# Antibody side chains at the surface of a DUF1320 protein

The target was a DUF1320 family protein from Geoanaerobacter pelophilus.

Target sequence: MPYCTIDDIKSKRIPEQTLIQLTDDQGLGQIDTAVVDGIISDADELIDGYIRERYELPLANVPGMLKTLSVDISVYNLYGRRPEFETPKAVNDKHGVALKILMSIQKGEIKLGIAGAVSPASTSSPARAKASTPTRIFTDDNLNRY

Starting antibody Fv, numbered sequentially along each chain: VH: QVQLQQSDAELVKPGASVKISCKASGYRSTYYIIHWAKQKPEQGLEWIGYIFAYADITKYNEKFKGKATLTADKSSSTAYMQLNSLTSEDSAVYFCKRGRYYHWGQGTTLTVSS VL: DIQMTQSPASLSVSVGETVTITCRASENIYNKLAWYQQKQGKSPQLLVYAASKLMDGVPSRFSGSGSGTQYSLKINSLQSEDFGSYYCQHYTAIPDTFGGGTRLEIK

The two are predicted to dock like this:
Amino acid sequence: MPYCTIDDIKSKRIPEQTLIQLTDDQGLGQIDTAVVDGIISDADELIDGYIRERYELPLANVPGMLKTLSVDISVYNLYGRRPEFETPKAVNDKHGVALKILMSIQKGEIKLGIAGAVSPASTSSPARAKASTPTRIFTDDNLNRY
Amino acid sequence: QVQLQQSDAELVKPGASVKISCKASGYRSTYYIIHWAKQKPEQGLEWIGYIFAYADITKYNEKFKGKATLTADKSSSTAYMQLNSLTSEDSAVYFCKRGRYYHWGQGTTLTVSS
Amino acid sequence: DIQMTQSPASLSVSVGETVTITCRASENIYNKLAWYQQKQGKSPQLLVYAASKLMDGVPSRFSGSGSGTQYSLKINSLQSEDFGSYYCQHYTAIPDTFGGGTRLEIK
């Protein structure tokens, strides 16, 4: 199950006409859904690459944070298909924030709060207990400023 | 449009090492994960592992740990696979691919013979 | 690891016939399944992703179906260019494993 859908991208970030422009390699006047599906698959694989050391995949329940990250990364990659289009600053910024959040999850600084966590390096109970206290990503970190 | 260009076929002696390259073009991004697969004649495809250069993550199929080493050069968008201690069992076509299923390189034929 | 069992291993059929190739997964793969065609000496070419979605440019005589652990690729009214090898692949979990392949030969 993908972390986001084409409808999530359209409803949150990109007007339908823009999505046509970014995907319609054949000039059919419509969104190329195979292109969008491939972009979402790439975003989800990247997300999995960051989280699989901490969580057993596939996830039983996809938290809303991962949907948002999948959308932000997918939108960035959609614009990357057209070098003649300048990528909006907001899209670049959300992509950068998404990667910083994923790095923090990989490091254990942010928890997804879901079942199936894998503890690959927990060799000390006190350290593991301390690591389960979440590091706030939106209050104290330069990653949250734009 | 992603294109993956692999290095040329190799003919090597048993016991040697070889390094196969896979250069990505079409996208200007170092964020893609590059997978590698092996295909022997008359035998199917086997997944070797992947490299996620941006995050410094590699993963290997247990069968290929110690045989294959995956590296990347982010500045040139090039992934590498080194195969060590070659035997005739390593003679195969090796593919790189971007993503789980849809962008494959053209393949690199490796022949290990005495 | 998820095991993929593909059948048949080979078929000898005539142009115009309809064939079905099957893949069985050892556990649920949640429709994360791809079908490839491979011509001799070439890289695999994606036909179907997500179990049933055709790639652009793939003729409509190809169709994928299935769910859970049972999946099929159907080729209606075979053409001469359809002969070659076919593979399924799941992409549900690492390692991504492949079926053993089906060699489709002209009778």

All structures and outcomes here were predicted computationally, and none was tested by experiment.

## The heavy-chain loops

The first step was VH G99→R, at a CDR-H3 glycine that grazed target D42 and E45. With this replacement, the binder was predicted to fall far short of the starting design. It could not be placed reliably on the target. Arginine seems a natural partner for two acidic residues, but the loop may have needed glycine's small size or backbone freedom.

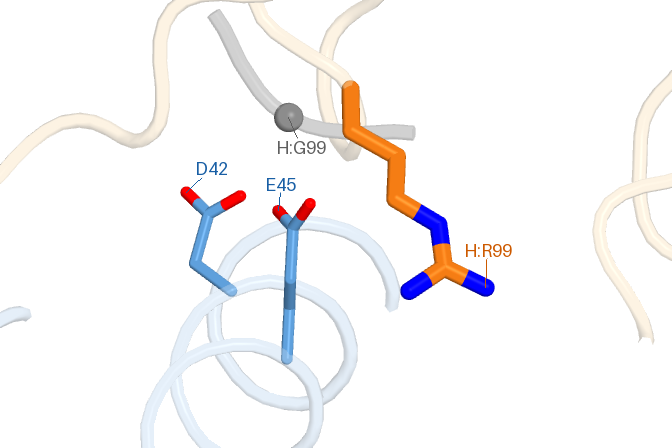
VH G99→R overlaid on the earlier pose near target D42 and E45, with the old side chain gray, the new one orange and target residues blue. These views use one predicted model apiece and draw its polar contacts as dashes; the description keeps to bonds found in a majority of the models.

VH Y31→F removed the hydroxyl from a CDR-H1 ring that lay against target Y76, H95 and L99. The predicted outcome was a gain over the starting design, and this variant became the current lead. F31 held no consistent contact, and VH H35 stopped packing against target E45, so the contacts did not explain the gain.

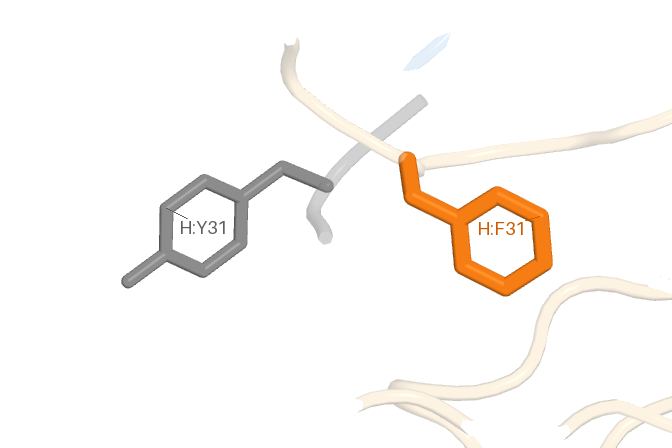
VH Y31→F with the old binder overlaid on the new pose, where no target residue is near enough to draw.

VH G99→D came with VL Y49→A. The glycine skimmed target D42 and E45, while the framework tyrosine rested on target A34 and D37 and hydrogen-bonded to D37. The predicted verdict was strongly unfavorable. In a different pose, D99 formed a salt bridge with target R52, and A49 had no lasting contact. Either replacement could have been responsible, though position 99 had now fared poorly with both charges.

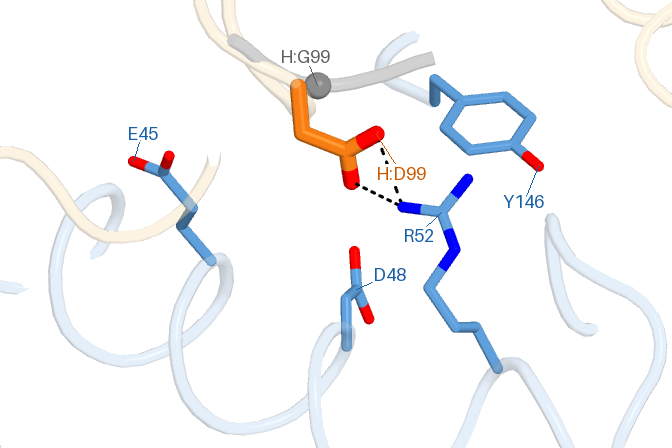
VH G99→D with the old binder overlaid on the new pose, near target E45, D48, R52 and Y146.

VH A55→P altered a CDR-H2 alanine that sat against target Y50. With proline there, the binder was predicted to perform far below the current lead. P55 touched target L46 as well as Y50, but the pose shifted, and VH Y27 and R28 lost contacts with target G80 and Y76, respectively. Proline restricts the backbone, and a better local fit may have come at the expense of CDR-H1.

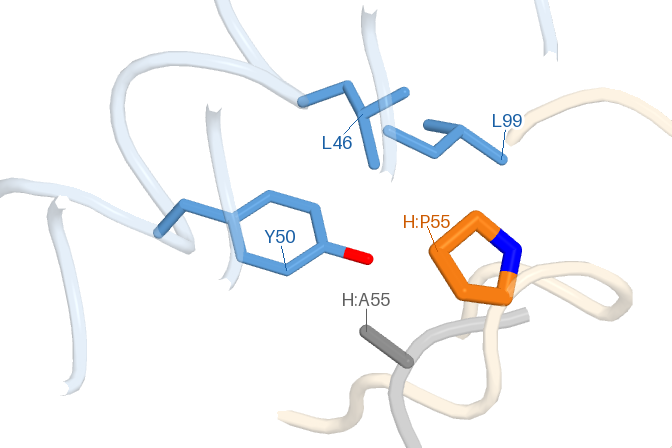
VH A55→P with the old binder overlaid on the new pose, near target L46, Y50 and L99.

VH T30→L replaced a threonine in marginal contact with target N77. Against the current lead, the computed outcome was a loss. Leucine found no stable partner, the pose moved, and VH F52 came away from target G49. A larger, nonpolar side chain perhaps suited this polar edge less well.

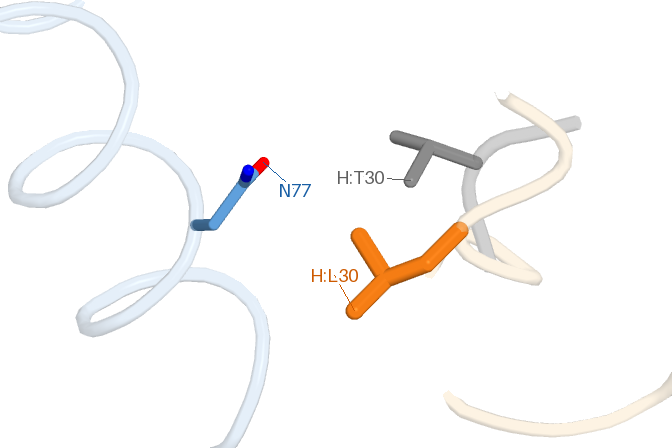
VH T30→L beside target N77.

The next step combined VH Y27→F and VH H35→I. Y27 lay along target G80, R82 and P83, and H35 hydrogen-bonded to target E45. The modelled verdict was heavily against the pair, and no dependable pose emerged. Isoleucine's side chain cannot hydrogen-bond to a carboxylate, which offered one explanation, but the missing tyrosine hydroxyl could also have mattered.

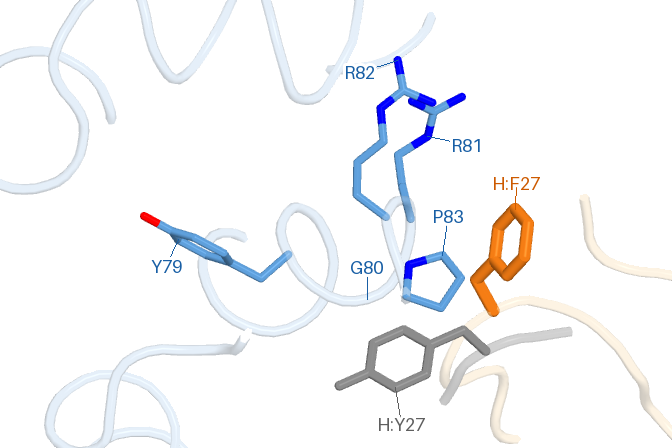
VH Y27→F near target Y79, G80, R81, R82 and P83.

VH R98→N changed a CDR-H3 arginine that formed a salt bridge with target D42. With this replacement alone, the binder was predicted to trail the current lead by a wide margin. Its position on the target became uncertain. Asparagine is shorter and neutral, so the likely cost was the reach and charge needed to pair with D42.

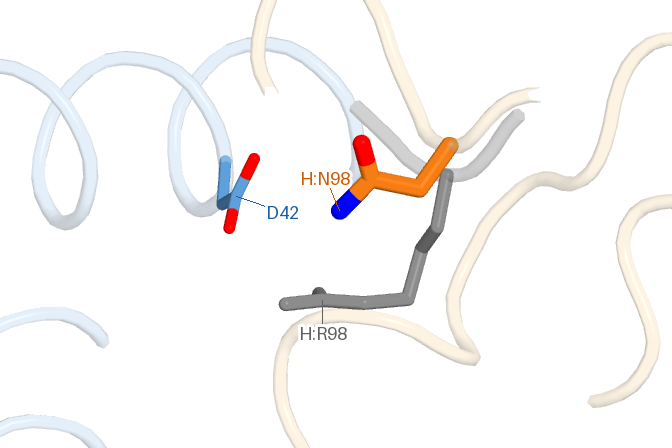
VH R98→N beside target D42.

VH Y50→D accompanied VH Y102→F. Y50 brushed target R52, and Y102 rested against target G38. The predicted result was a large loss. The binder adopted another pose, in which D50 made a salt bridge with R52 and F102 had no regular contact. As with VH D99, a new charge pair apparently could not make up for leaving the original arrangement.

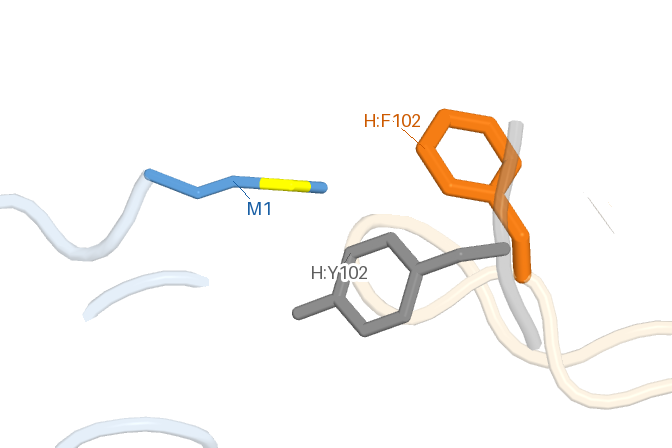
VH Y102→F with the old binder overlaid on the new pose, near target M1.

VH Y27→L, VH K59→T and VH Y101→R were made together. Y27 contacted target G80, R82 and P83, K59 just reached target E53, and Y101 leaned on target S41. The computed verdict was very unfavorable, and the model settled on no trustworthy pose. Losing two broad aromatic surfaces was a plausible cause, but the three effects could not be separated.

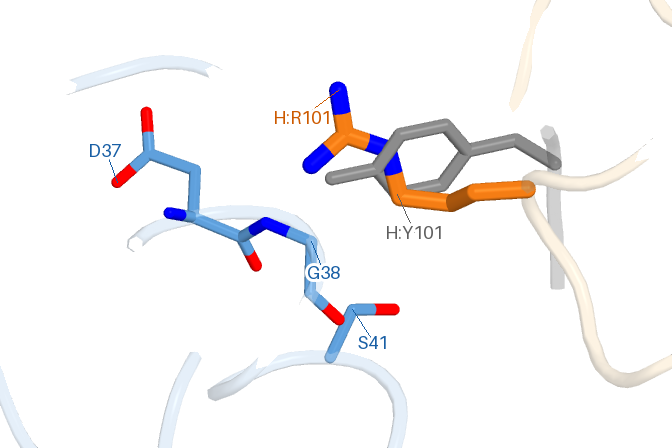
VH Y101→R near target D37, G38 and S41.

## The light chain and neighboring heavy-chain loops

VH R100→N was paired with VL Y49→W. R100 lay against target E45, close to the like charge of target R52, and Y49 touched target A34 and hydrogen-bonded to D37. With both in place, the binder was predicted to do much worse than the current lead. No reliable pose was found. Any relief of repulsion from R52 may have been outweighed by losing arginine beside E45, or by exchanging the tyrosine hydroxyl for a bulkier ring.

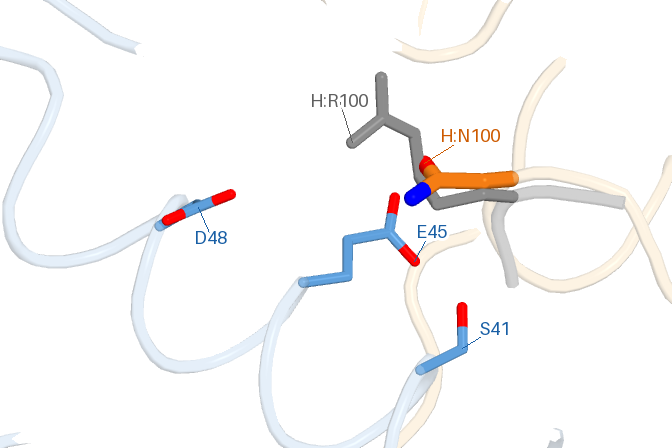
VH R100→N overlaid on the earlier pose, near target S41, E45 and D48.

VL K32→Y, VL A93→S and VL I94→L formed the next step. K32 touched target M1, A93 had no persistent partner, and I94 sat against target R52. The predicted outcome was a gain, and all three were carried into the current lead. Y32 kept the M1 contact, hydrogen-bonded to its backbone, and both touched and hydrogen-bonded to target Y146. S93 remained unengaged, L94 stayed against R52, and VL D56 gained a hydrogen bond to target Q26. Tyrosine's ring and hydroxyl offered the most visible explanation, although that replacement was never tried alone.

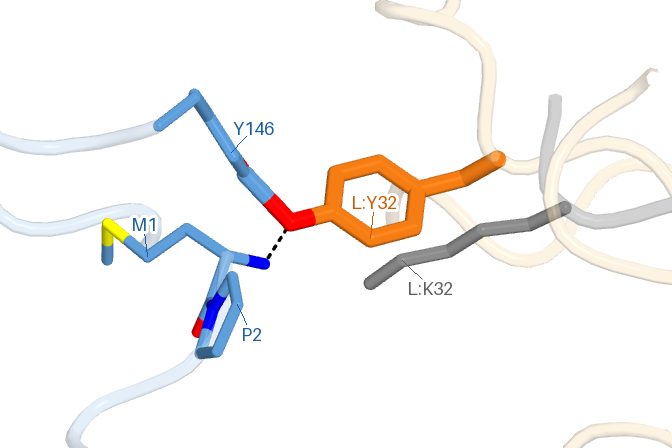
VL K32→Y near target M1, P2 and Y146.

VH R28→D, VH H35→M and VH A55→F followed. R28 contacted target Y76 and G80 and hydrogen-bonded to the Y76 backbone and T87. H35 hydrogen-bonded to target E45, and A55 met target Y50. The predicted verdict was sharply unfavorable, with no convincing placement of the binder. Reversed charge at 28, a lost hydrogen bond at 35 and crowding at 55 were all possible causes.

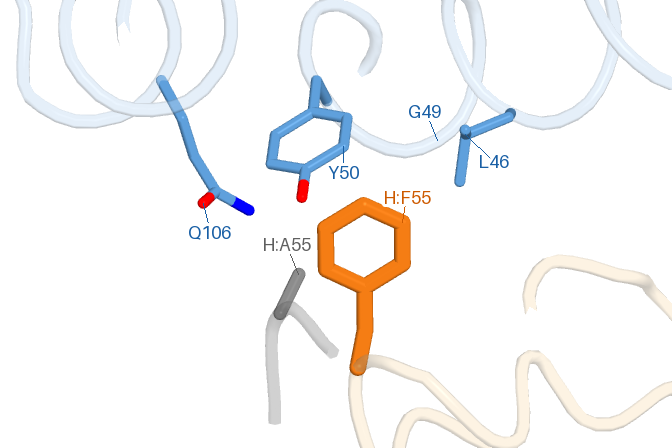
VH A55→F among target L46, G49, Y50 and Q106.

VL Y30→N and VL D96→Y changed two residues without steady target contacts. With these replacements, the binder was predicted to underperform the current lead. N30 stayed clear of the target, while Y96 hydrogen-bonded to target E45. VH H35 and VL T92 also gained contacts, although VL D56 lost its bond to target Q26. These changes gave no clear reason for the decline.

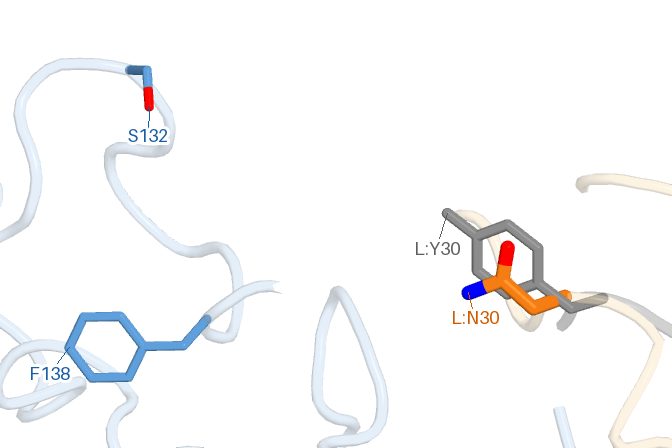
VL Y30→N near target S132 and F138.

VH A55→P returned, now with VL T92→A. A55 rested on target Y50, and T92 had no firm contact. The modelled outcome was a loss against the current lead. P55 still met Y50 and A92 grazed target P58, but the pose shifted, weakening CDR-H1's hold on target Y76 and N77. Both proline variants had disturbed CDR-H1, suggesting that alanine better preserved the fit across the two loops.

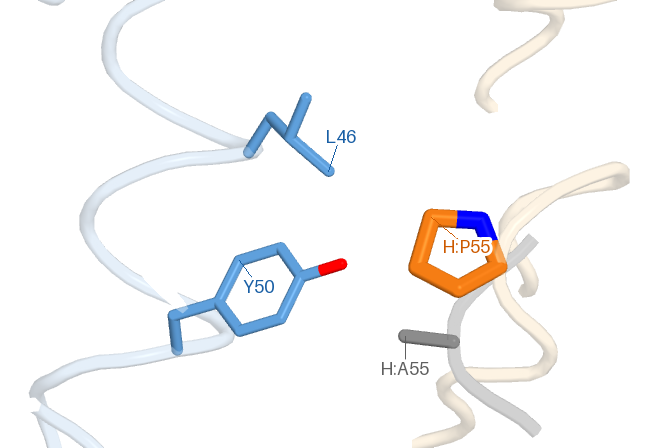
VH A55→P with the old binder overlaid on the new pose, near target L46 and Y50.

VH Y32→S was combined with VL D96→Y. VH Y32 touched target L46 and hydrogen-bonded to N77, whereas D96 had no consistent partner. The predicted verdict was favorable, and the pair joined the current lead. S32 made no steady contact and Y96 only skimmed target R52. However, the pose shifted, VH F31 settled against target Y76, H95 and L99, and VH R100 no longer sat close to R52. The smaller serine may have let the neighboring ring seat itself, but neither replacement was tested singly.

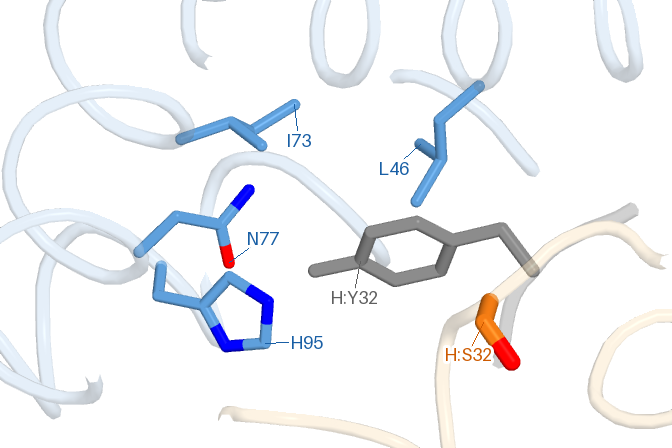
VH Y32→S near target L46, I73, N77 and H95.

## CDR-H2 and CDR-H3 along the acidic helix

VH Y50→G, VH I57→M and VH R100→N came together. Y50 hydrogen-bonded to target R52, I57 lightly touched target G49 and Q106, and R100 lay across target S41 and E45, hydrogen-bonding to S41. With all three, the binder was predicted to fall well below the current lead. G50 lost contact, M57 met target G49 and Y50, and N100 hydrogen-bonded to S41 and E45. The pose also moved, pulling VH F31 off target H95 and L99 and VH F52 off target Y50. The new contacts probably did not repay this lost aromatic packing.

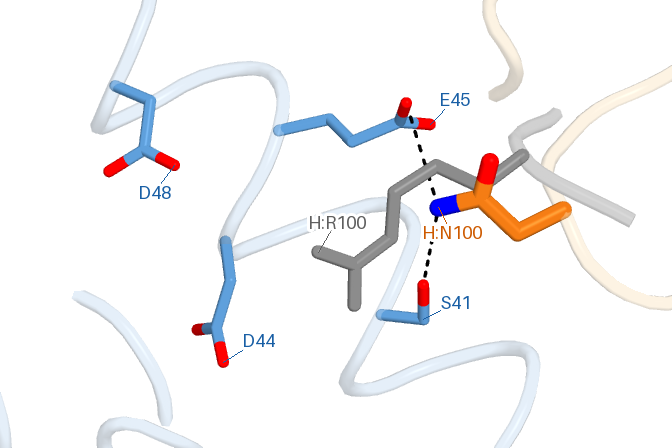
VH R100→N near target S41, D44, E45 and D48.

VH R100→N was then made alone, replacing the arginine that spanned target S41 and E45. The predicted outcome was a large loss. N100 kept the hydrogen bond to S41 but no longer packed against either residue, while VH Y101 and Y102 gained contacts nearby. Arginine's length and positive charge therefore seemed important on this acidic surface, consistent with both earlier variants containing N100.

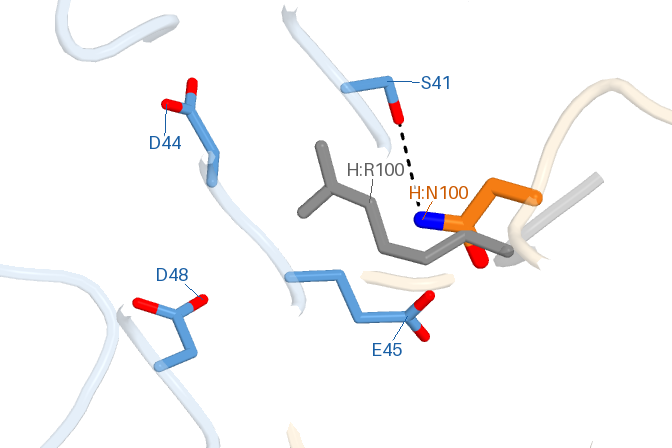
VH R100→N as a single replacement, beside target S41, D44, E45 and D48.

## What the target wants from a binder

The best design carried VH Y31→F and Y32→S with VL K32→Y, A93→S, I94→L and D96→Y. It was predicted to bind far better than the starting design, with a confidently modelled interface.

Final sequence: VH: QVQLQQSDAELVKPGASVKISCKASGYRSTFSIIHWAKQKPEQGLEWIGYIFAYADITKYNEKFKGKATLTADKSSSTAYMQLNSLTSEDSAVYFCKRGRYYHWGQGTTLTVSS VL: DIQMTQSPASLSVSVGETVTITCRASENIYNYLAWYQQKQGKSPQLLVYAASKLMDGVPSRFSGSGSGTQYSLKINSLQSEDFGSYYCQHYTSLPYTFGGGTRLEIK

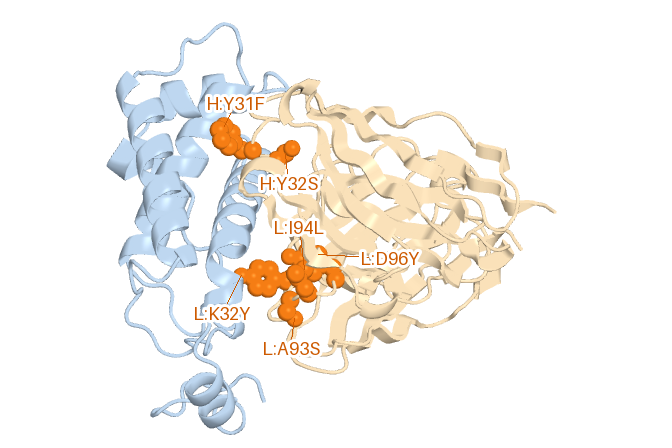
The whole final complex, with the target pale blue, the binder pale orange and side chains that differ from the start shown as orange spheres.

The predictions favored long, positive side chains at VH R98 and R100, facing the acidic helix that bears target D42 and E45. Each suffered when replaced singly, although R98's salt bridge was absent from the final model. Glycine was preferred between them, and a small alanine at VH 55 against target Y50.

Aromatic residues supplied much of the modelled packing: VH F31 against target Y76, H95 and L99, VH F52 against target L46 and Y50, VH Y27 around target N77 and G80, and VL Y32 at target M1. Hydrogen-bond donors surrounded these contacts, with VH R28 at the target Y76 backbone and T87, VH H35 at target E45, VH Y50 at target R52, and VL Y49 at target D37. Support for most of these came from contacts or combined replacements, so their individual contributions remained uncertain.

The predictions argued against shortening the CDR-H3 arginines, putting large or charged residues at VH 99, and introducing proline at VH 55 or leucine at VH 30. They also gave little reason to chase a new salt bridge with target R52 at the cost of the established pose.